A phenylalanine sits on one helix of this target, an Arc-like DNA binding domain-containing protein from Acinetobacter, with a tyrosine beside it and positively charged residues nearby. What should a 94-residue minibinder offer such a surface? All structures and outcomes here are computed rather than measured, so read every effect on binding as a prediction.

Target sequence: MARNDPQMNLRVPMELKEKIEKAALENGRTITAEAVYRLEESFKNTDSNSWEVDDLRKMLNQSMESNRKYFQMITDLLKNQEK

Starting binder: SDREVLERLREFLARIRRADSLDAEQARSLIIEIAEYMAENVDLPGEDRAMMREAKRVVEATRPPAEIAQSMLKLFLQFQVEVNIGRLEFRLAN

Here is the predicted structure of the unmutated complex.
Amino acid sequence: MARNDPQMNLRVPMELKEKIEKAALENGRTITAEAVYRLEESFKNTDSNSWEVDDLRKMLNQSMESNRKYFQMITDLLKNQEK
Amino acid sequence: SDREVLERLREFLARIRRADSLDAEQARSLIIEIAEYMAENVDLPGEDRAMMREAKRVVEATRPPAEIAQSMLKLFLQFQVEVNIGRLEFRLAN
């Protein structure tokens, strides 16, 4: 069964990523700023594209967690160098 | 105001884009300026506000070399600034 392979996961994030990249260019924003703008907009229009909103929220949450983990890693590195 | 905050964040983003040309002291100073501004003027979740304050404190205490300071600008702060630009642009348009 081919549905449990990495190709399926890559297709879904890549399609949404391409959509956001195109919209960011059209709107003169960075990709991250556009993603946040569209997430905020979806809260006002509660009925539109709910699974795309869920995927967008998941992607942004993962990026936020990665950002926080990077921060913790680099601060731990710097504090250890002080010794 | 939200407009003033948005304009300042856009200015910071432009300076971050040029971070590769900054020496260690310039990069450290920019980190401190952004972190302090965001902690005091941007409506951040408490965890993110704490991270901004800690970023300032750690840079002051450890004085990271240029490579590390530049990566903190590009890999940590750029994302934080961009998220808040998106939030503010939406709020101002709606």

That phenylalanine is target Phe71, and the binder's third and fourth helices both meet it. Each step makes substitutions in the current lead, the best binder so far, and only an improvement is carried forward.

## Step 1: Position 84

What does Asn84Gln do in helix 4? It is superior by the score and joins the current lead. Neither amide touches the target steadily, so the contacts leave the gain unexplained.

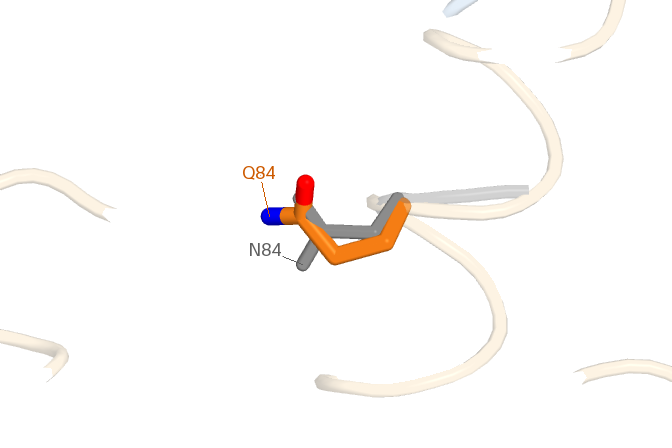
Asn84Gln, with the old side chain gray and the new orange; target residues, blue in other close-ups, are too distant to appear. Here and below, any dashes link polar atoms that lie close in one sampled model; the text goes by what most predictions agree on, which may be fewer bonds.

## Step 2: Position 83

How does Val83Trp fare next door? It roughly ties, so valine stays. Tryptophan keeps target Val36 and reaches target Leu60 and Met64, but binder Arg87 loses target Val36 and its salt bridge to target Glu40, perhaps offsetting the extra packing.

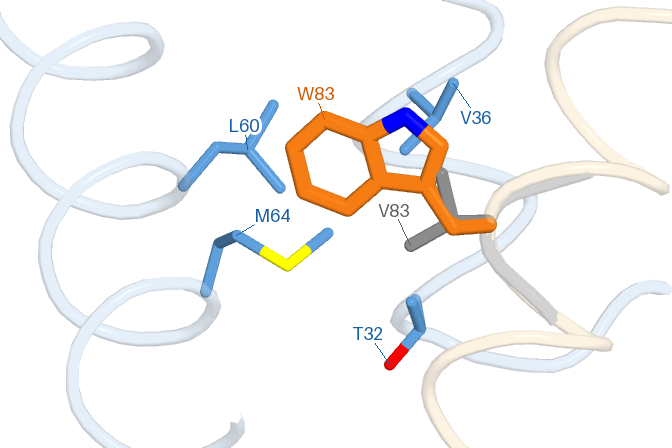
Val83Trp with target Thr32, Val36, Leu60 and Met64.

## Step 3: Position 94

Does Asn94Gln matter at the binder's C-terminus? The calculation disfavors it. Asparagine grazes target Tyr37 and Lys44, glutamine only the latter. Distant contacts also shift, with binder Glu54 losing its salt bridge to target Lys79, though why is unclear.

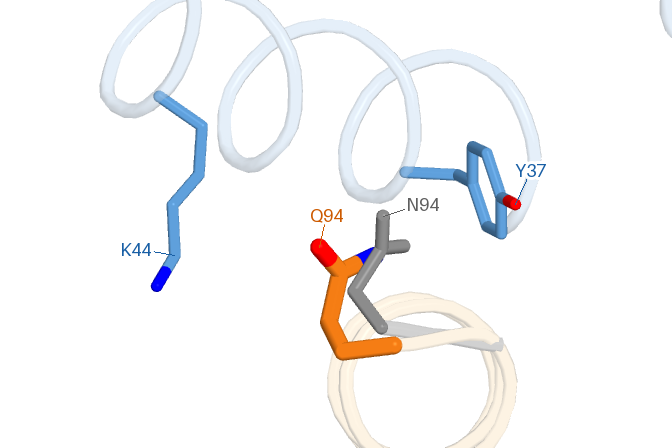
Asn94Gln with target Tyr37 and Lys44.

## Step 4: Positions 75, 80 and 83

What if helix 4 takes Leu75Gln, Gln80Arg and Val83Trp together? The result is far inferior by the score, and the binder cannot be placed reliably. Binder Gln80 normally hydrogen-bonds to target Asn67, a role that a longer, charged arginine may fill poorly, but its effect is not isolated.

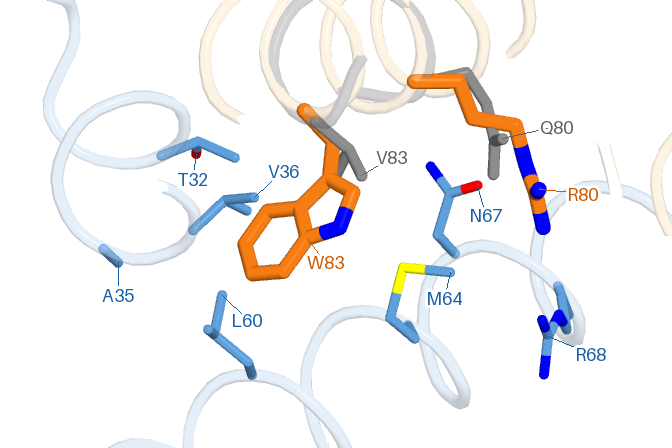
Val83Trp and Gln80Arg overlaid on the earlier pose, near target Val36, Met64 and Asn67.

## Step 5: Position 64

How about Pro64Glu, in the loop before helix 4? It is inferior by the score. Proline rests against target Leu78, whereas glutamate makes a backbone hydrogen bond with target Gln81. That bond may not repay the loss of proline's rigidity and nonpolar ring.

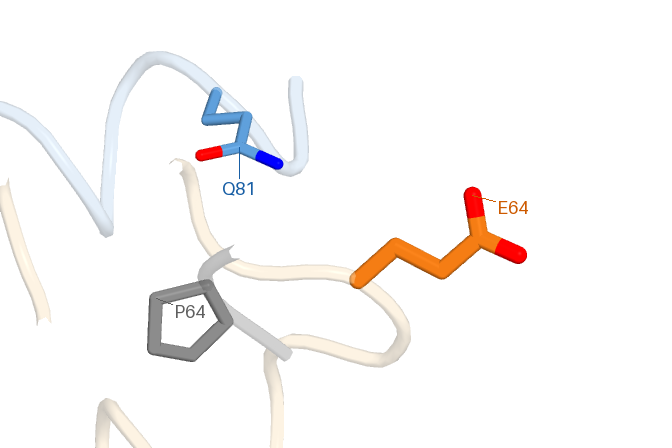
Pro64Glu near target Gln81, with the old binder overlaid on the new pose.

## Step 6: Positions 47, 54 and 86

What follows from Glu47Met, Glu54Tyr and Gly86Ala? The calculation strongly disfavors them and yields no dependable complex. In helix 3, tyrosine cannot reproduce binder Glu54's salt bridge to target Lys79. In helix 4, alanine adds bulk where glycine skims target Ala33, Val36 and Tyr37. Either could contribute.

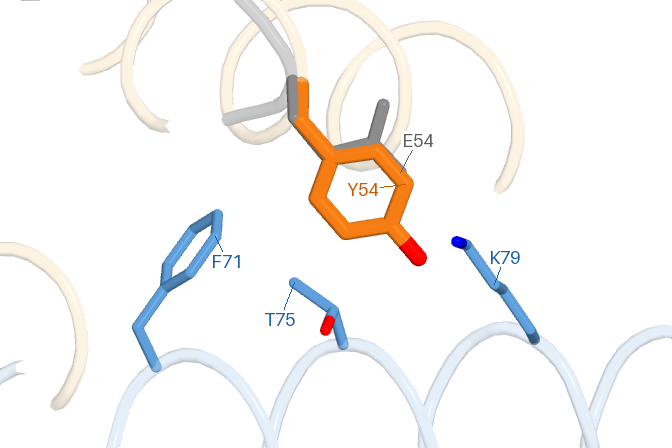
Glu54Tyr overlaid on the earlier pose, near target Phe71, Thr75 and Lys79.

## Step 7: Positions 75, 82 and 85

Where do Leu75Phe, Glu82Gln and Ile85Val, all in helix 4, leave the design? Inferior by the score. The first two preserve their contacts, and valine settles against target Ala33. Binder Thr62 loses target Glu82, but that hardly explains the decline.

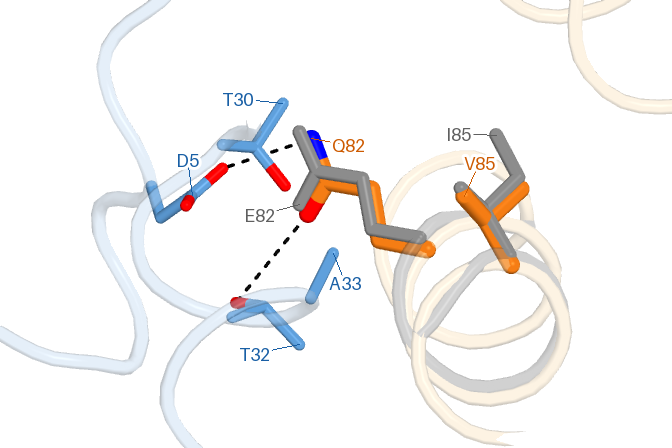
Glu82Gln and Ile85Val with target Thr30, Thr32 and Ala33.

## Step 8: Positions 54, 82 and 85

What about two charge reversals, Glu54Arg and Glu82Lys, alongside Ile85Leu? They are heavily disfavored by the calculation, leaving the binder's placement uncertain. Arginine would face target Lys79 with a like charge, so repulsion is one possible cause among several.

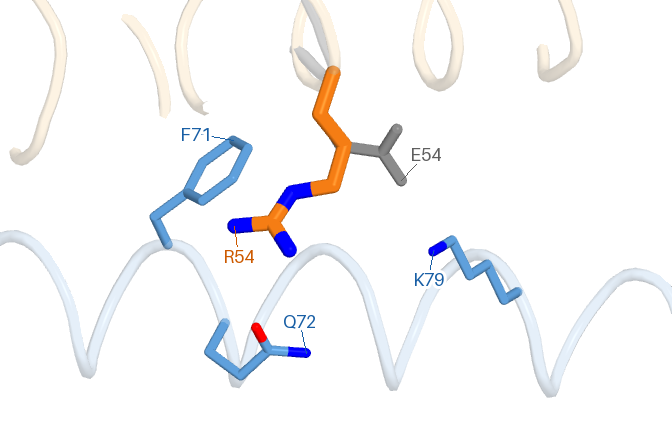
Glu54Arg overlaid on the earlier pose, near target Phe71, Gln72 and Lys79.

## Step 9: Position 64

How does the loop respond to Pro64Asp? By the score it is far inferior, with no trustworthy arrangement on the target. Both acidic replacements now trail proline, suggesting that a rigid, uncharged residue better suits the neighborhood of target Leu78.

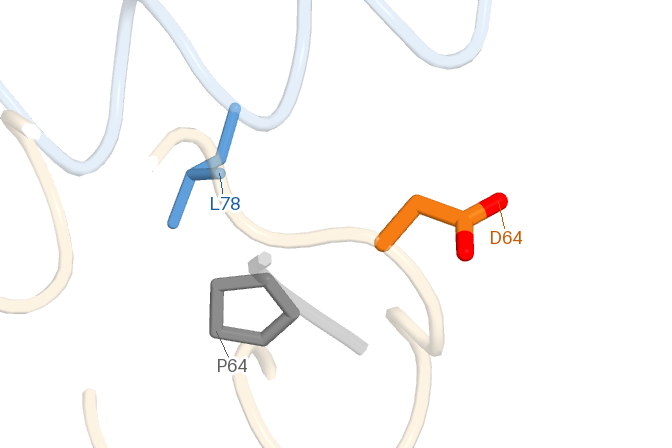
Pro64Asp overlaid on the earlier pose, near target Leu78.

## Step 10: Positions 47, 48 and 76

What comes of Glu47Ile, Asp48Gly and Phe76Tyr? The calculation sharply disfavors the trio and cannot settle on a complex. Glycine removes binder Asp48's salt bridge to target Arg68 and may loosen helix 3, while tyrosine adds a hydroxyl near target Tyr70 and Phe71. Their effects cannot be separated.

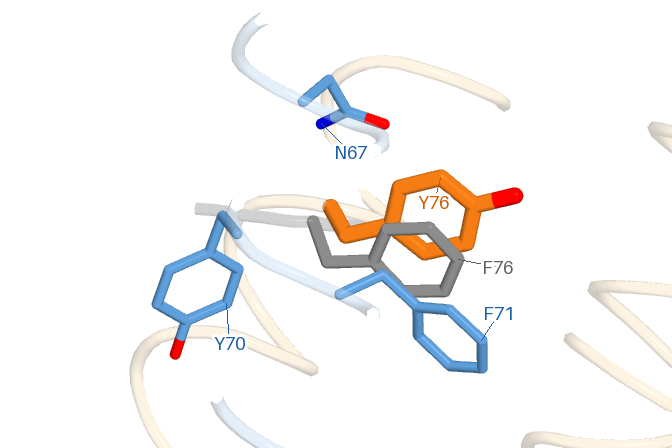
Phe76Tyr overlaid on the earlier pose, near target Asn67, Tyr70 and Phe71.

## Step 11: Positions 65, 75 and 83

And if Pro65Ser, in the loop, accompanies Leu75Gln and Val83Trp? This combination is superior by the score, and all three enter the current lead. Glutamine retains leucine's packing against target Tyr70 and its backbone hydrogen bond with target Asn67. Tryptophan spreads from target Val36 onto Leu60 and Met64, a nonpolar patch suited to its broad ring. Binder position 65 has no stable contact before or after.

No single substitution earns the credit, since Val83Trp alone only ties. The contrast with step 4 suggests that keeping binder Gln80, adding Ser65, or both, matters.

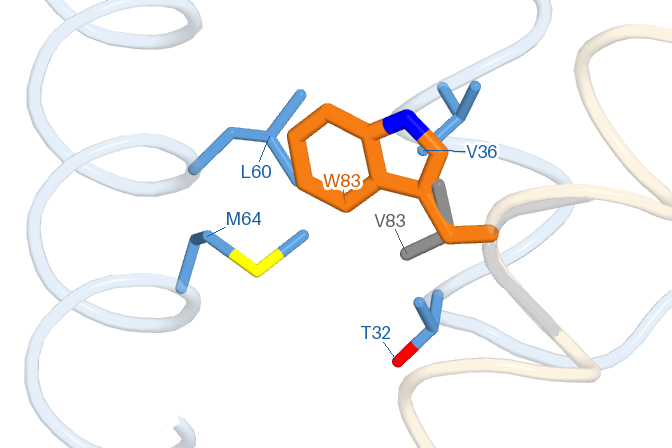
Val83Trp among target Thr32, Val36, Leu60 and Met64.

## Step 12: Positions 13, 55 and 68

How do Leu13Val, Ala55Asp and Ile68Thr, in three different helices, compare? They are far inferior by the score. Aspartate presses a charge against target Phe71, and threonine only brushes target Ile74 and Leu78, where isoleucine packs. Polarity probably suits this surface poorly, although binder position 13 also loses a faint contact with target Thr30.

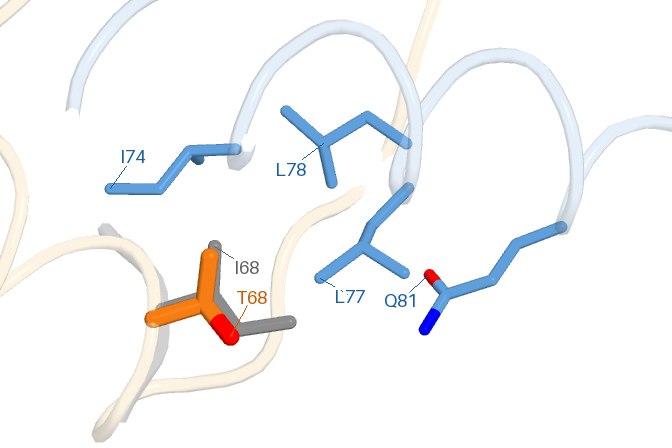
Ile68Thr with target Ile74, Leu77, Leu78 and Gln81.

## Step 13: Positions 54, 83 and 89

What happens with Glu54Lys, Trp83Tyr and Glu89Phe? The set is disfavored by the calculation. Salt bridges to target Lys79 and Arg29 disappear with the two glutamates, and the smaller tyrosine no longer packs against target Leu60. Any of these losses could count.

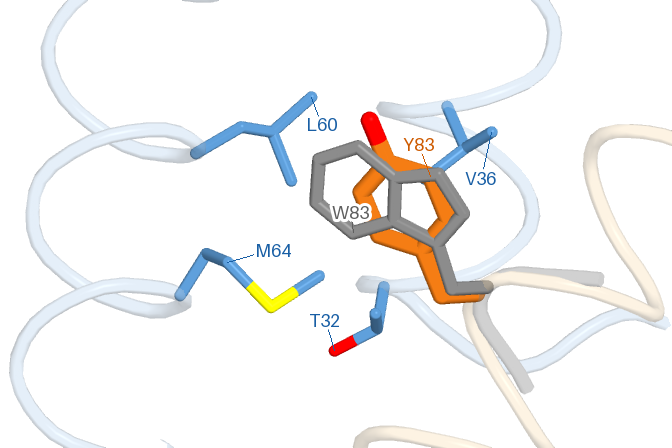
Trp83Tyr with target Val36, Leu60 and Met64.

## Step 14: Positions 17, 79 and 89

Which way do Arg17His, Phe79Val and Glu89Ile move the design? It becomes markedly inferior by the score, with no reliable docking. Binder Phe79 spans target Thr32, Ser63, Met64 and Asn67, a reach valine probably lacks, and isoleucine cannot form the salt bridge to target Arg29.

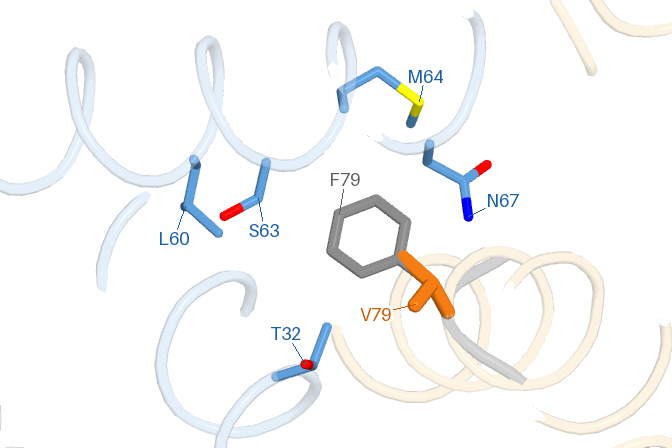
Phe79Val overlaid on the earlier pose, near target Thr32, Ser63, Met64 and Asn67.

## Step 15: Positions 54, 75 and 79

What would you expect from Glu54His, Gln75Ser and Phe79Arg? The calculation strongly disfavors them, and the bound geometry is unresolved. Burying arginine near target Met64 could be costly, but so could shortening the side chain against target Tyr70 or removing the acid facing target Lys79.

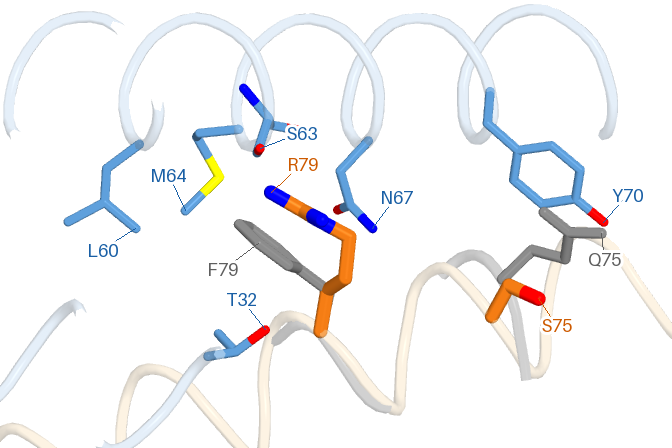
Phe79Arg and Gln75Ser overlaid on the earlier pose, near target Met64, Asn67 and Tyr70.

## Step 16: Position 86

What does Gly86Ser do alone? It proves far inferior by the score. Glycine's light contacts vanish, binder Phe79 leaves target Thr32, and binder Glu82 loses target Thr30 and Thr32. Helix 4 may approach too closely here to fit a side chain, consistent with the alanine in step 6.

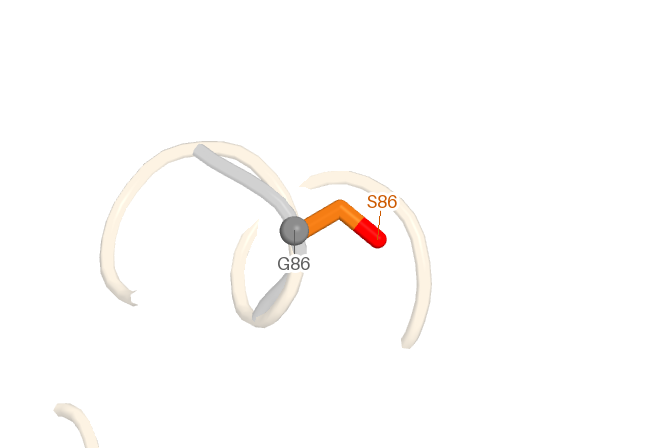
Gly86Ser, with the old binder overlaid on the new pose and no target residue near enough to draw.

## Step 17: Position 51

Does Met51Leu change matters in helix 3? The score is essentially level, and methionine stays. Leucine gives up target Arg68 but still covers target Phe71, which may be the more important contact.

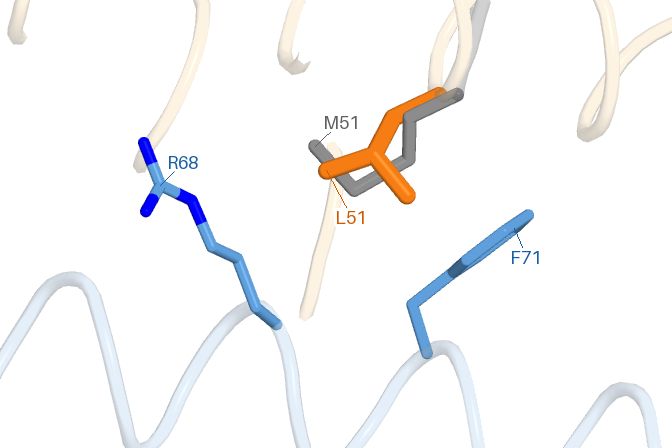
Met51Leu with target Arg68 and Phe71.

## Step 18: Position 83

Where does Trp83Leu land? It is heavily disfavored by the calculation. Leucine merely grazes target Val36, Leu60 and Met64, so lost packing may contribute. Yet valine ties with tryptophan in step 2, so size alone is no explanation; shape or the accompanying substitutions may matter.

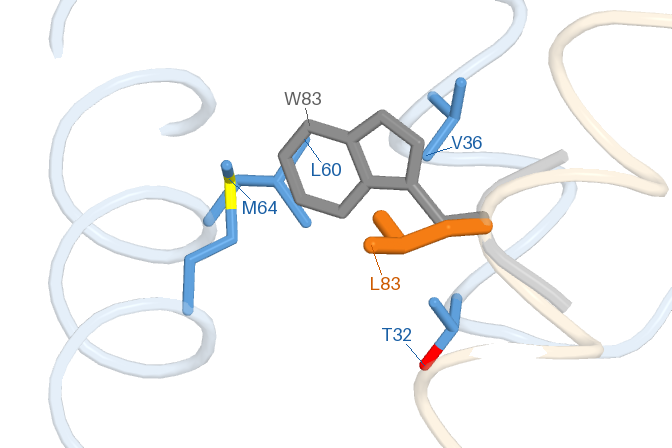
Trp83Leu with target Thr32, Val36, Leu60 and Met64.

## Step 19: Position 62

What is the effect of Thr62Val in helix 3? The calculation has no clear preference, so threonine remains. The similarly shaped valine also lies against target Leu78 and Glu82, suggesting that the hydroxyl is dispensable.

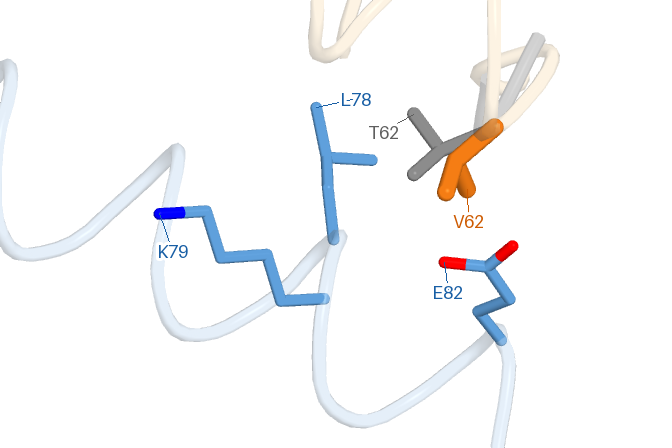
Thr62Val with target Leu78, Lys79 and Glu82.

## What the target wants

The best design carries Pro65Ser, Leu75Gln, Val83Trp and Asn84Gln. It is far superior to the start by the score, and its interface is predicted with confidence.

Final binder: SDREVLERLREFLARIRRADSLDAEQARSLIIEIAEYMAENVDLPGEDRAMMREAKRVVEATRPSAEIAQSMLKQFLQFQVEWQIGRLEFRLAN

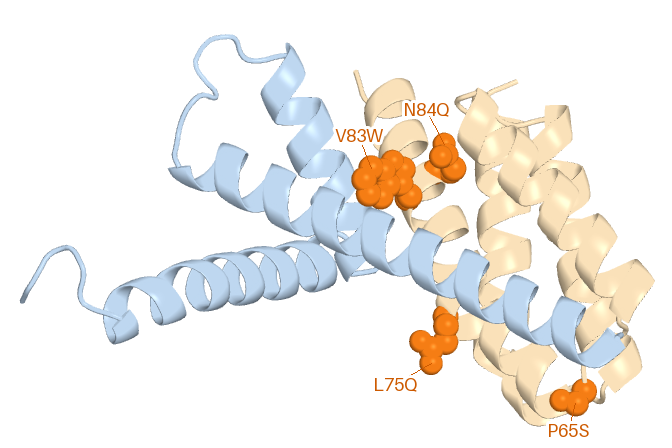
The final complex, with the target pale blue, the binder pale orange and the substituted side chains as orange spheres.

The predictions favor nonpolar cover for target Phe71, Ile74 and Leu78, supplied by binder Met51, Ala55, Pro64, Ile68 and Phe76. Further along helix 4, they favor aromatic Phe79 and Trp83 against target Met64, an amide at binder position 80 for target Asn67, and glycine at binder position 86. Acidic binder residues Asp48, Glu54 and Glu89 complement target Arg68, Lys79 and Arg29, respectively.

Single substitutions give the clearest predicted warnings: avoid acids at binder position 64, serine at 86 and leucine at 83. More tentatively, combined substitutions argue against removing the salt bridges, replacing binder Phe79, or setting polar groups against the target's nonpolar surface.